Side-chain replacements in a minibinder directed at RimM

A surface that mixes nonpolar side chains with acidic and basic ones sets a binder two tasks: to shield the former from water, and to leave the latter either solvated or paired. The site considered here, on the ribosome maturation factor RimM from Alphaproteobacteria, posed this problem across a stretch made largely of strands and loops. All structures and binding effects described below were computed, and none was measured.

Target sequence: MDKPVTLAAVAGAHGVTGEVRLKLFGEGVEALSAYKSFNDGALTLRKLRDDGKGGAIARFAEIPDRTAAEKLRGTVLTVPRSAMPPLGEGEYYHADLIGLAAVSPDGEVLGTIVSVENFGAGDVLELELTGGKRAMVPMTADAVSEWDHARAVIDPAFIA

Starting binder sequence: MKRRYFYSGSEYERAGGLLALVIDEKNPNIMRAIRAIRVDDDDDDDGEYIKIEEEEMELSPKLREWYDKNKDKAEKFYEKAKEYLEKQ

Backbone model:
């Protein structure tokens, strides 16, 4: 399944020549620079540099001035999932987890994975439970016993 | 498991995101998620600022056990995030 994966978002215009500021959602500027274009070819990457603040400054061929750059505010930059590097054994992308159904080992639906966060001790899944409340589950073998393209099997003892 | 990404909010120095998970000792079944959100001024390259938001969540016994095993890393991460924010 070749869904679009968001790698960055345009935070606003930079300067007067059409550059934009990007909020990065991936492994940084170098990882983003590996892609020639975004949004099914609508945005062609010409320049990309680290802004020193955890984001980037980009120039796109289709964006000639500040007025056009300001209109781009809020636009997400996507690539098809198939364009992302292949995974090694035991690896996962956050994009592959977001949106999965969270189910118990018995098959009962607990909720949906809505984000993946990390506070320095490893990845933590954020769930929206069927009742609308939020919960967090560490991305560890005992908490998440398996997962695939449709669902993650989660020990409900981590949820409350 | 071994992470390969992309992800949102996991490295505050690059994209903003989760700064800390904190357990309230007076309310030990409650965890606070503290997040940094970058907010940009349209007209100014230096107009960017950081907004801090908090969200409370219920803490299961197993999540608490995992947190307790990892709290030194979480506290160290939080202290580095505070230092970063004080320099902004």
């Amino acid at each position: 399944m070749d869904k679009p994966v968001t790698l960055a978002a345009v935070a606003g215009a930079h300067g007067v020549t059409g550059e934009v500021r990007l909020k990065l959602f991936g492994e940084g500027v170098e990882a983003l620079s590996a892609y020639k274009s975004f949004n099914d070819g609508a945005l062609t990457l010409r320049k990309l540099r680290d802004d020193g603040k955890g984001g980037a400054i980009a120039r796109f061929a289709e964006i000639p001035d500040r007025t056009a750059a300001e209109k781009l505010r809020g636009t997400v930059l996507t690539v098809p999932r198939s364009a992302m590097p292949p995974l090694g054994e035991g690896e996962y992308y956050h994009a592959d987890l977001i949106g999965l159904a969270a189910v118990s080992p018995d098959g009962e639906v607990l909720g949906t994975i809505v984000s993946v966060e990390n506070f320095g001790a490893g990845d933590v899944l954020e769930l929206e439970l069927t009742g609308g409340k939020r919960a967090m589950v560490p991305m560890t073998a005992d908490a998440v016993s398996e997962w695939d393209h449709a669902r993650a099997v989660i020990d409900p003892a981590f949820i409350a | 498991m071994k992470r390969r990404y992309f992800y949102s909010g996991s490295e505050y120095e690059r994209a903003g995101g989760l700064l800390a998970l904190v357990i309230d000792e007076k309310n030990p079944n409650i965890m606070r998620a503290i997040r940094a959100i970058r907010v940009d001024d349209d007209d100014d390259d230096d107009g960017e600022y950081i907004k801090i938001e908090e969200e409370e969540m219920e803490l299961s016994p197993k999540l608490r056990e995992w947190y307790d095993k990892n709290k030194d890393k979480a506290e160290k991460f939080y202290e580095k995030a505070k230092e970063y924010l004080e320099k902004q």

In the starting model, the 88-residue binder laid its strands and second helix against target Phe119, Ala121, Met136 and Phe158, while its N-terminal loop ran alongside target Gly90 to His94. Each step made several replacements in the current lead, the best design up to that point. Replaced residues always belong to the binder.

1. Here Leu21 to Glu and Asp43 to Leu were predicted to lower binding. Leu21, in the first strand, had rested on target Phe119 and Met136, whereas Asp43 lay in a loop without a lasting partner. The variant could not be placed reliably on the target. A carboxylate is costly to bury against nonpolar groups, making Glu21 the likelier cause, although it was not tested alone. The starting design remained the current lead.

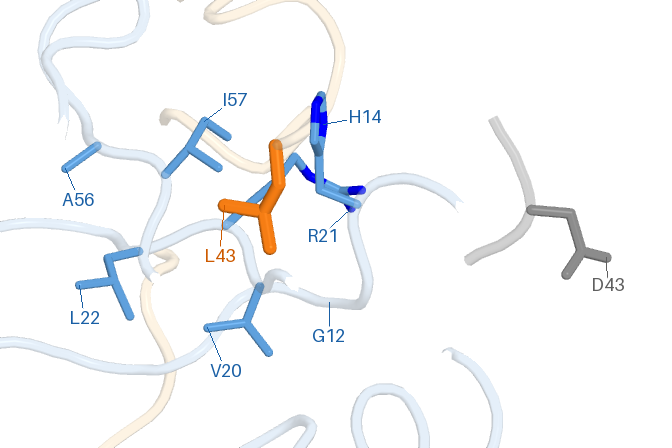
Asp43 to Leu, overlaid on the earlier pose near target His14, Val20 and Arg21, with the old side chain gray, the new one orange and target residues blue. Only one of the repeated predictions is pictured each time, with dashes for its possible hydrogen bonds; the description keeps to bonds found in a majority of the models.

2. With Ser8 to Phe, Lys73 to Ile and Ala74 to Gly in place, the target was predicted to be engaged less well than by the current lead. Loop residue Ser8 had made no persistent contact, but in the second helix Lys73 had touched target Ala121 and Ala74 had touched target Phe119. No dependable pose emerged. Glycine removes a packing methyl group and tends to destabilize helices, either of which may have contributed. The replacements were discarded.

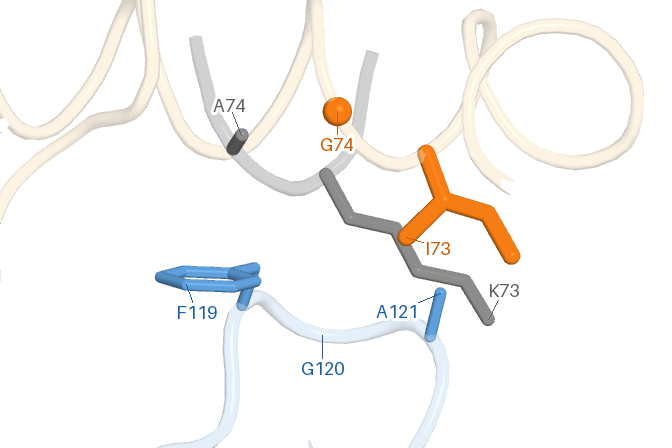
Lys73 to Ile and Ala74 to Gly, with target Phe119, Gly120 and Ala121.

3. With the current lead as the baseline, Arg3 to Val and Trp66 to Gln sharply lowered predicted affinity. In the N-terminal loop, Arg3 had formed a salt bridge with target Asp123 and lain against Tyr92 and His94. Trp66, in the second helix, had covered target Phe119, Ala121, Val124 and Pro138. The new arrangement was uncertain, but losing both a charge pair and a broad aromatic face plausibly explained the result. Neither replacement was kept.

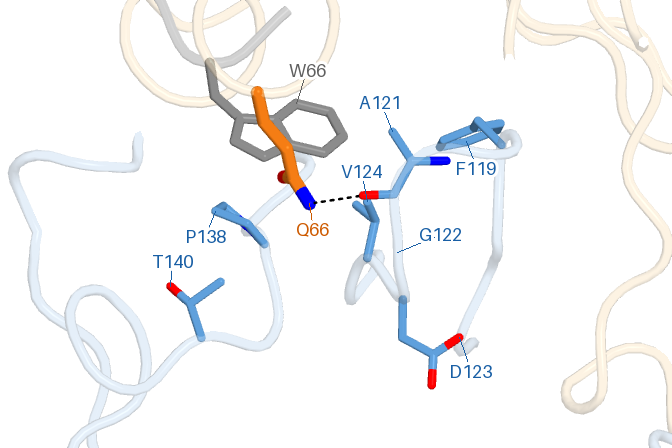
Trp66 to Gln, with target Phe119, Ala121, Val124 and Pro138.

4. Versus the current lead, the variant bearing Lys2 to Phe and Lys73 to Trp was predicted to be the weaker binder. Lys2 had bonded to target Gly90 through its backbone, which phenylalanine could in principle also do. A rigid indole at position 73 may have suited target Ala121 less well than flexible lysine, but without a trustworthy pose the cause stayed open. The variant was set aside.

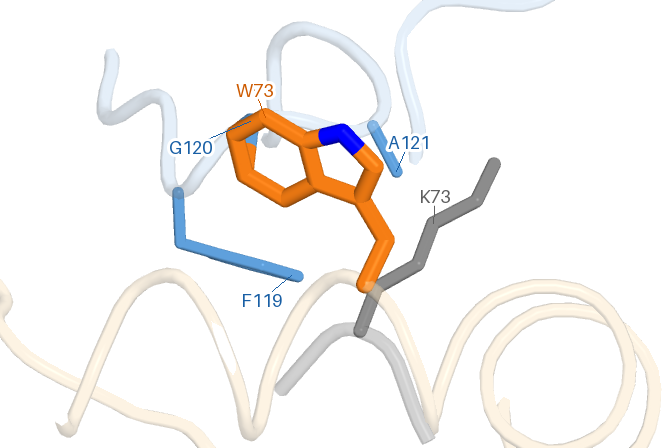
Lys73 to Trp, beside target Phe119, Gly120 and Ala121.

5. Here Asp45 to Gly and Glu55 to Phe kept predicted binding about steady. Loop position 45 only grazed the target in either form. In the third strand, phenylalanine removed a like-charge approach to target Glu126 and lay against Arg134. The pose shifted, bringing binder Leu19 onto target Glu117 and Met136 but parting binder Phe6 from target Leu7 and Gly26. Gains and losses apparently cancelled, and the current lead stood.

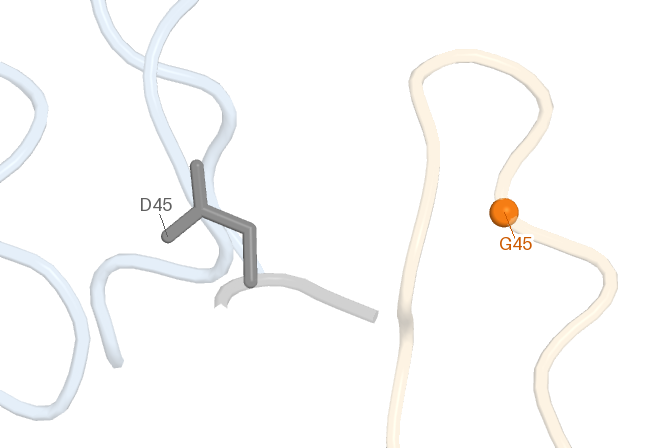
Asp45 to Gly, with the old binder overlaid on the new pose and no target residue near enough to draw.

6. With Arg35 to Phe and Lys73 to Leu in place, modelled engagement of the target was far poorer than with the current lead. Arg35, in the second strand, had paired with target Glu126, and phenylalanine offered no charge to replace it. The complex could not be modelled with confidence. Every replacement of Lys73 had accompanied a predicted loss, though always alongside other changes, so its own share was unknown. This pair was dropped.

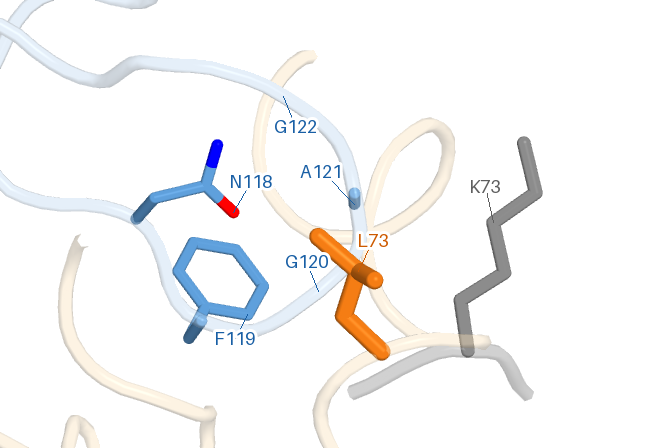
Lys73 to Leu, overlaid on the earlier pose beside target Asn118 to Gly122.

7. With the current lead as the baseline, Asp43 to Arg, Lys62 to Leu and Trp66 to Leu greatly lowered predicted affinity. Asp43 had lacked a regular partner, whereas Lys62, in the second helix, had lain along target Ala157 and Phe158. No reliable pose was obtained. Since large predicted losses had accompanied both polar glutamine and nonpolar leucine at position 66, the breadth of tryptophan may have mattered more than hydrophobicity alone. The variant was rejected.

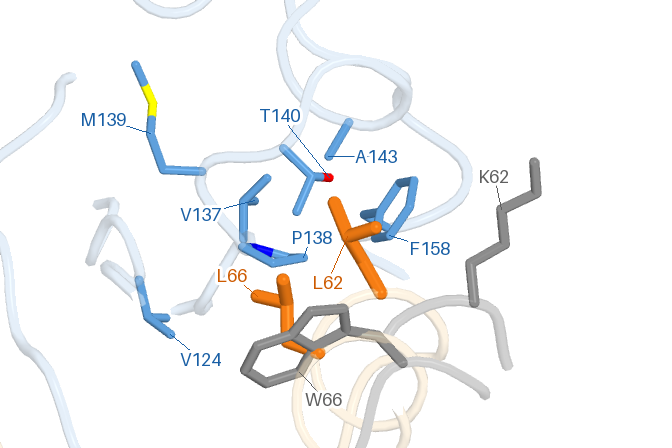
Trp66 to Leu and Lys62 to Leu, overlaid on the earlier pose near target Val124, Pro138 and Phe158.

8. Versus the current lead, the variant with Tyr7 to Leu and Arg14 to Lys was predicted to be about as good a binder. Leu7 settled against target Phe25, which tyrosine had only brushed, while position 14, in the first helix, kept its charge and stayed without a steady partner. Binder Glu58 gained contact with target Ala160, but binder Tyr5 left target Gly26. These exchanges seemed to balance, and neither replacement was adopted.

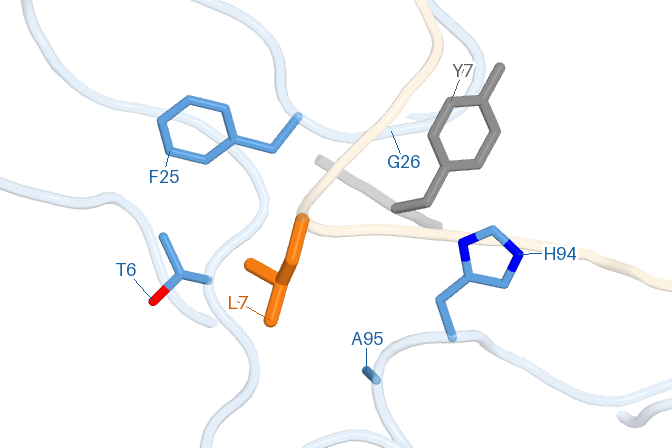
Tyr7 to Leu, with target Thr6, Phe25 and His94.

9. Here Ser10 to Leu, Glu13 to Lys and Glu48 to Ser left computed binding essentially unchanged. The first two lay in the first helix and the third in a loop, and none held a stable contact before or after, which probably explained why even a charge reversal was tolerated. Binder Arg3 and Tyr5 lost their packing against target Asp123 and Gly26, respectively, at no evident cost. The current lead was retained.

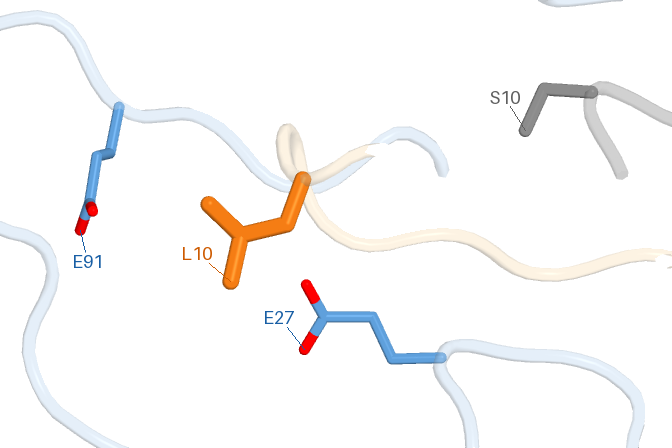
Ser10 to Leu, with the old binder overlaid on the new pose near target Glu27 and Glu91.

10. With Arg14 to Tyr and Lys62 to Val in place, the target was predicted to be engaged much less well than by the current lead. Only Lys62 had made sustained contacts, with target Ala157 and Phe158, and the new ones could not be established. Its long methylene chain may have offered a reach that neither valine nor the earlier leucine matched, although losing the charge at position 14 could also have mattered. Both replacements were abandoned.

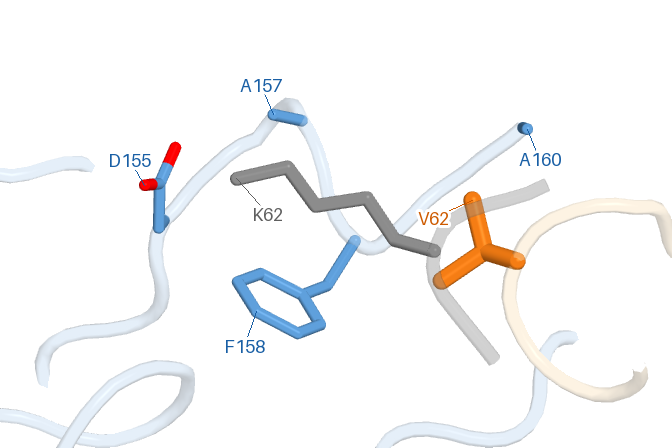
Lys62 to Val, with target Asp155, Ala157, Phe158 and Ala160.

11. With the current lead as the baseline, Met31 to Phe, Arg38 to Lys and Phe77 to Leu lowered predicted affinity. Met31, in the second strand, had met target Met136, and Arg38, in the same strand, had hydrogen-bonded to the backbone of target Lys53. Phe77, in the second helix, had covered target Phe119 and Gly120. Each replacement preserved general character but altered shape, and the unresolved pose did not show which was responsible. None was carried forward.

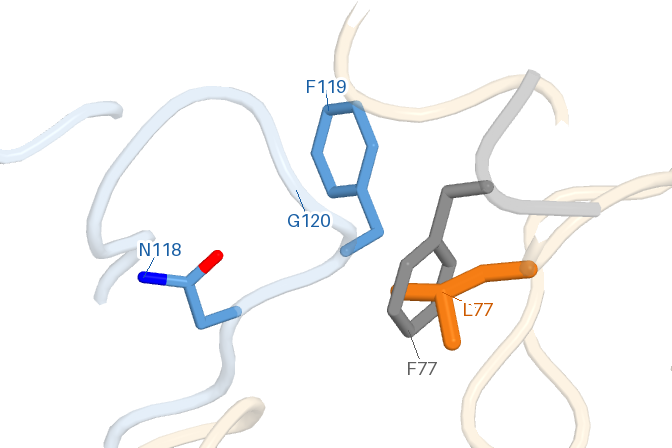
Phe77 to Leu, overlaid on the earlier pose beside target Asn118, Phe119 and Gly120.

12. Versus the current lead, the variant with Gly9 to Ser and Ala74 to Leu was predicted to be the stronger binder. Alanine had reached only target Phe119, whereas leucine spanned Phe119 and Ala121. Binder Leu19 also came onto Phe119, although some N-terminal packing was lost. Ser9, in the first helix, merely skimmed target Phe25. Fuller nonpolar coverage was the likeliest explanation, consistent with the glycine result in step 2, but Leu74 was not isolated. This variant became the current lead.

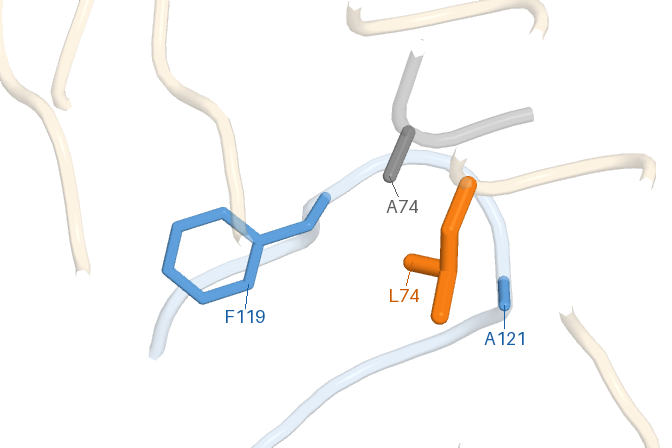
Ala74 to Leu, with target Phe119 and Ala121.

13. Here Ser8 to Gly and Phe77 to Gln raised predicted binding. Position 8 remained at the fringe of the interface near target Phe25. Gln77 preserved the contacts with target Phe119 and Gly120, so an aromatic ring was apparently unnecessary there. Binder Trp66 regained contact with target Ala121, while binder Met57 lost one with target Ala135. These small differences did not clearly explain the improvement. Both replacements entered the current lead.

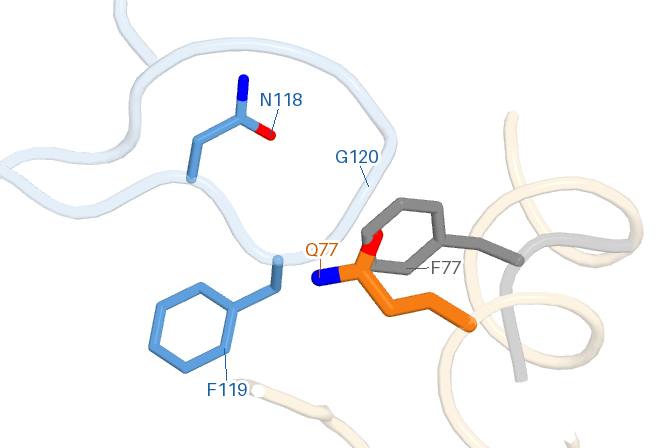
Phe77 to Gln, with target Asn118, Phe119 and Gly120.

14. With Phe6 to Gln, Asp45 to Gly and Ala81 to Met in place, the target was predicted to be engaged better than by the current lead. Loop residue Phe6 had by then rested on target Glu27, whereas glutamine only brushed His94. Position 45 stayed marginal, and position 81, in the second helix, stayed clear. The benefit may have been indirect, since binder Arg38 gained a backbone hydrogen bond to target Lys23 and binder Met57 returned to target Ala135. All three were carried forward.

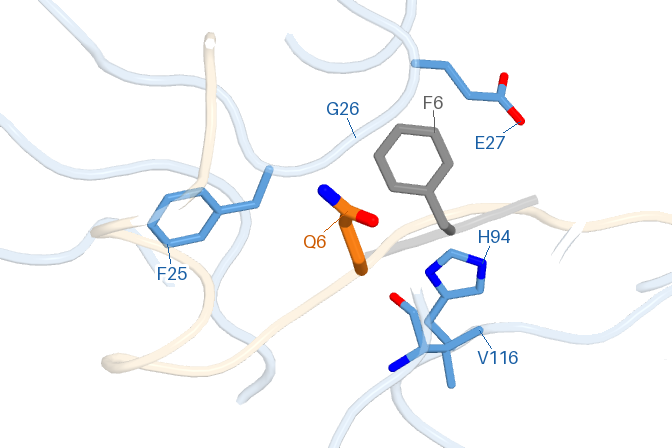
Phe6 to Gln, with target Phe25, Glu27 and His94.

15. With the current lead as the baseline, Leu19 to Tyr and Asp40 to Tyr kept predicted affinity roughly level. Tyr19, in the first strand, met target Glu117 and Phe119 as leucine had. Loop residue Asp40 had formed salt bridges with target Arg21 and Arg73, plus a backbone hydrogen bond to the latter, whereas tyrosine lay against Ala11 and Lys23. Packing may have compensated for the lost charge pairing. The current lead was unchanged.

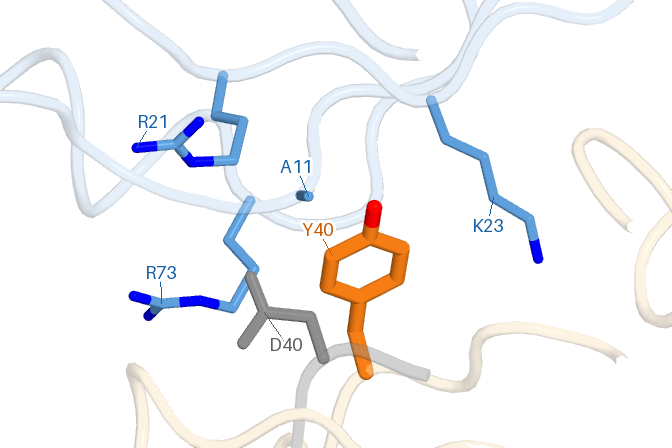
Asp40 to Tyr, with target Ala11, Arg21, Lys23 and Arg73.

16. Versus the current lead, the variant with Glu55 to Phe and Met57 to Val was predicted to be a comparable binder. Glu55 had been attracted to target Arg134 yet close to the like charge of Glu126, so phenylalanine, lying against both and Met136, probably removed a benefit along with a penalty. Val57, also in the third strand, preserved the contacts with target Ala135 and Met136. The pose shifted, adding N-terminal contacts but separating binder Met31 from target Met136. The replacements were not retained.

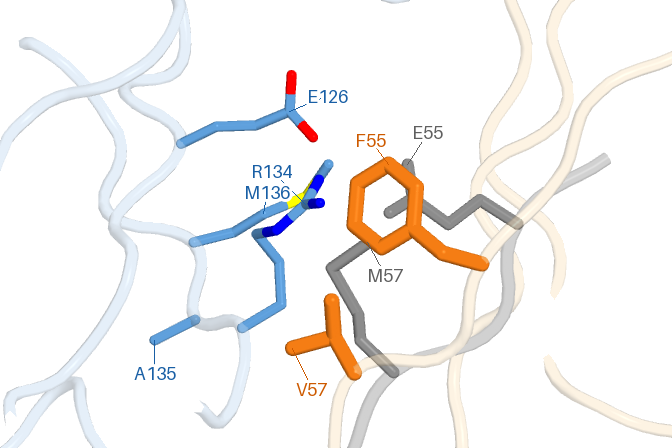
Glu55 to Phe and Met57 to Val, with target Glu126, Arg134, Ala135 and Met136.

The best design overall was that of step 14, which combined Gln6, Gly8, Ser9, Gly45, Leu74, Gln77 and Met81. Its interface was modelled with confidence, and it was predicted to bind far better than the starting design.

Final binder sequence: MKRRYQYGSSEYERAGGLLALVIDEKNPNIMRAIRAIRVDDDDDGDGEYIKIEEEEMELSPKLREWYDKNKDKLEKQYEKMKEYLEKQ

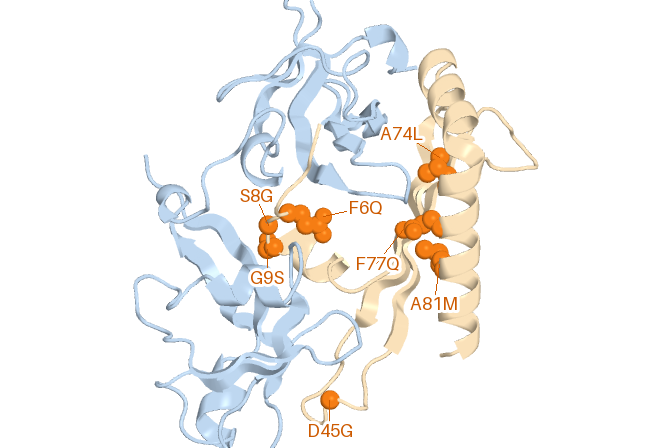
The whole final complex, with the target pale blue, the binder pale orange and side chains that differ from the start as orange spheres.

Taken together, the predictions favored nonpolar coverage of target Phe119, Ala121 and Met136, supplied by binder Leu19, Leu21, Met31 and Leu74, with a broad aromatic at position 66 reaching target Val124 and Pro138. They also favored long lysines at binder positions 62 and 73, against target Phe158 and Ala121, and arginine at position 35, paired with target Glu117 and Glu126. Binder positions 19, 40, 55 and 57 admitted alternatives, and position 77 accepted polar glutamine.

Because no replacement was tested singly, the cautions remained inferences. The models argued against a charge at binder position 21, glycine at 74, smaller residues at 66, hydrophobic substitutes for Lys62 and Lys73, and loss of the arginines at 3 and 35. Overall, they favored a closely fitted nonpolar center bordered by complementary charges.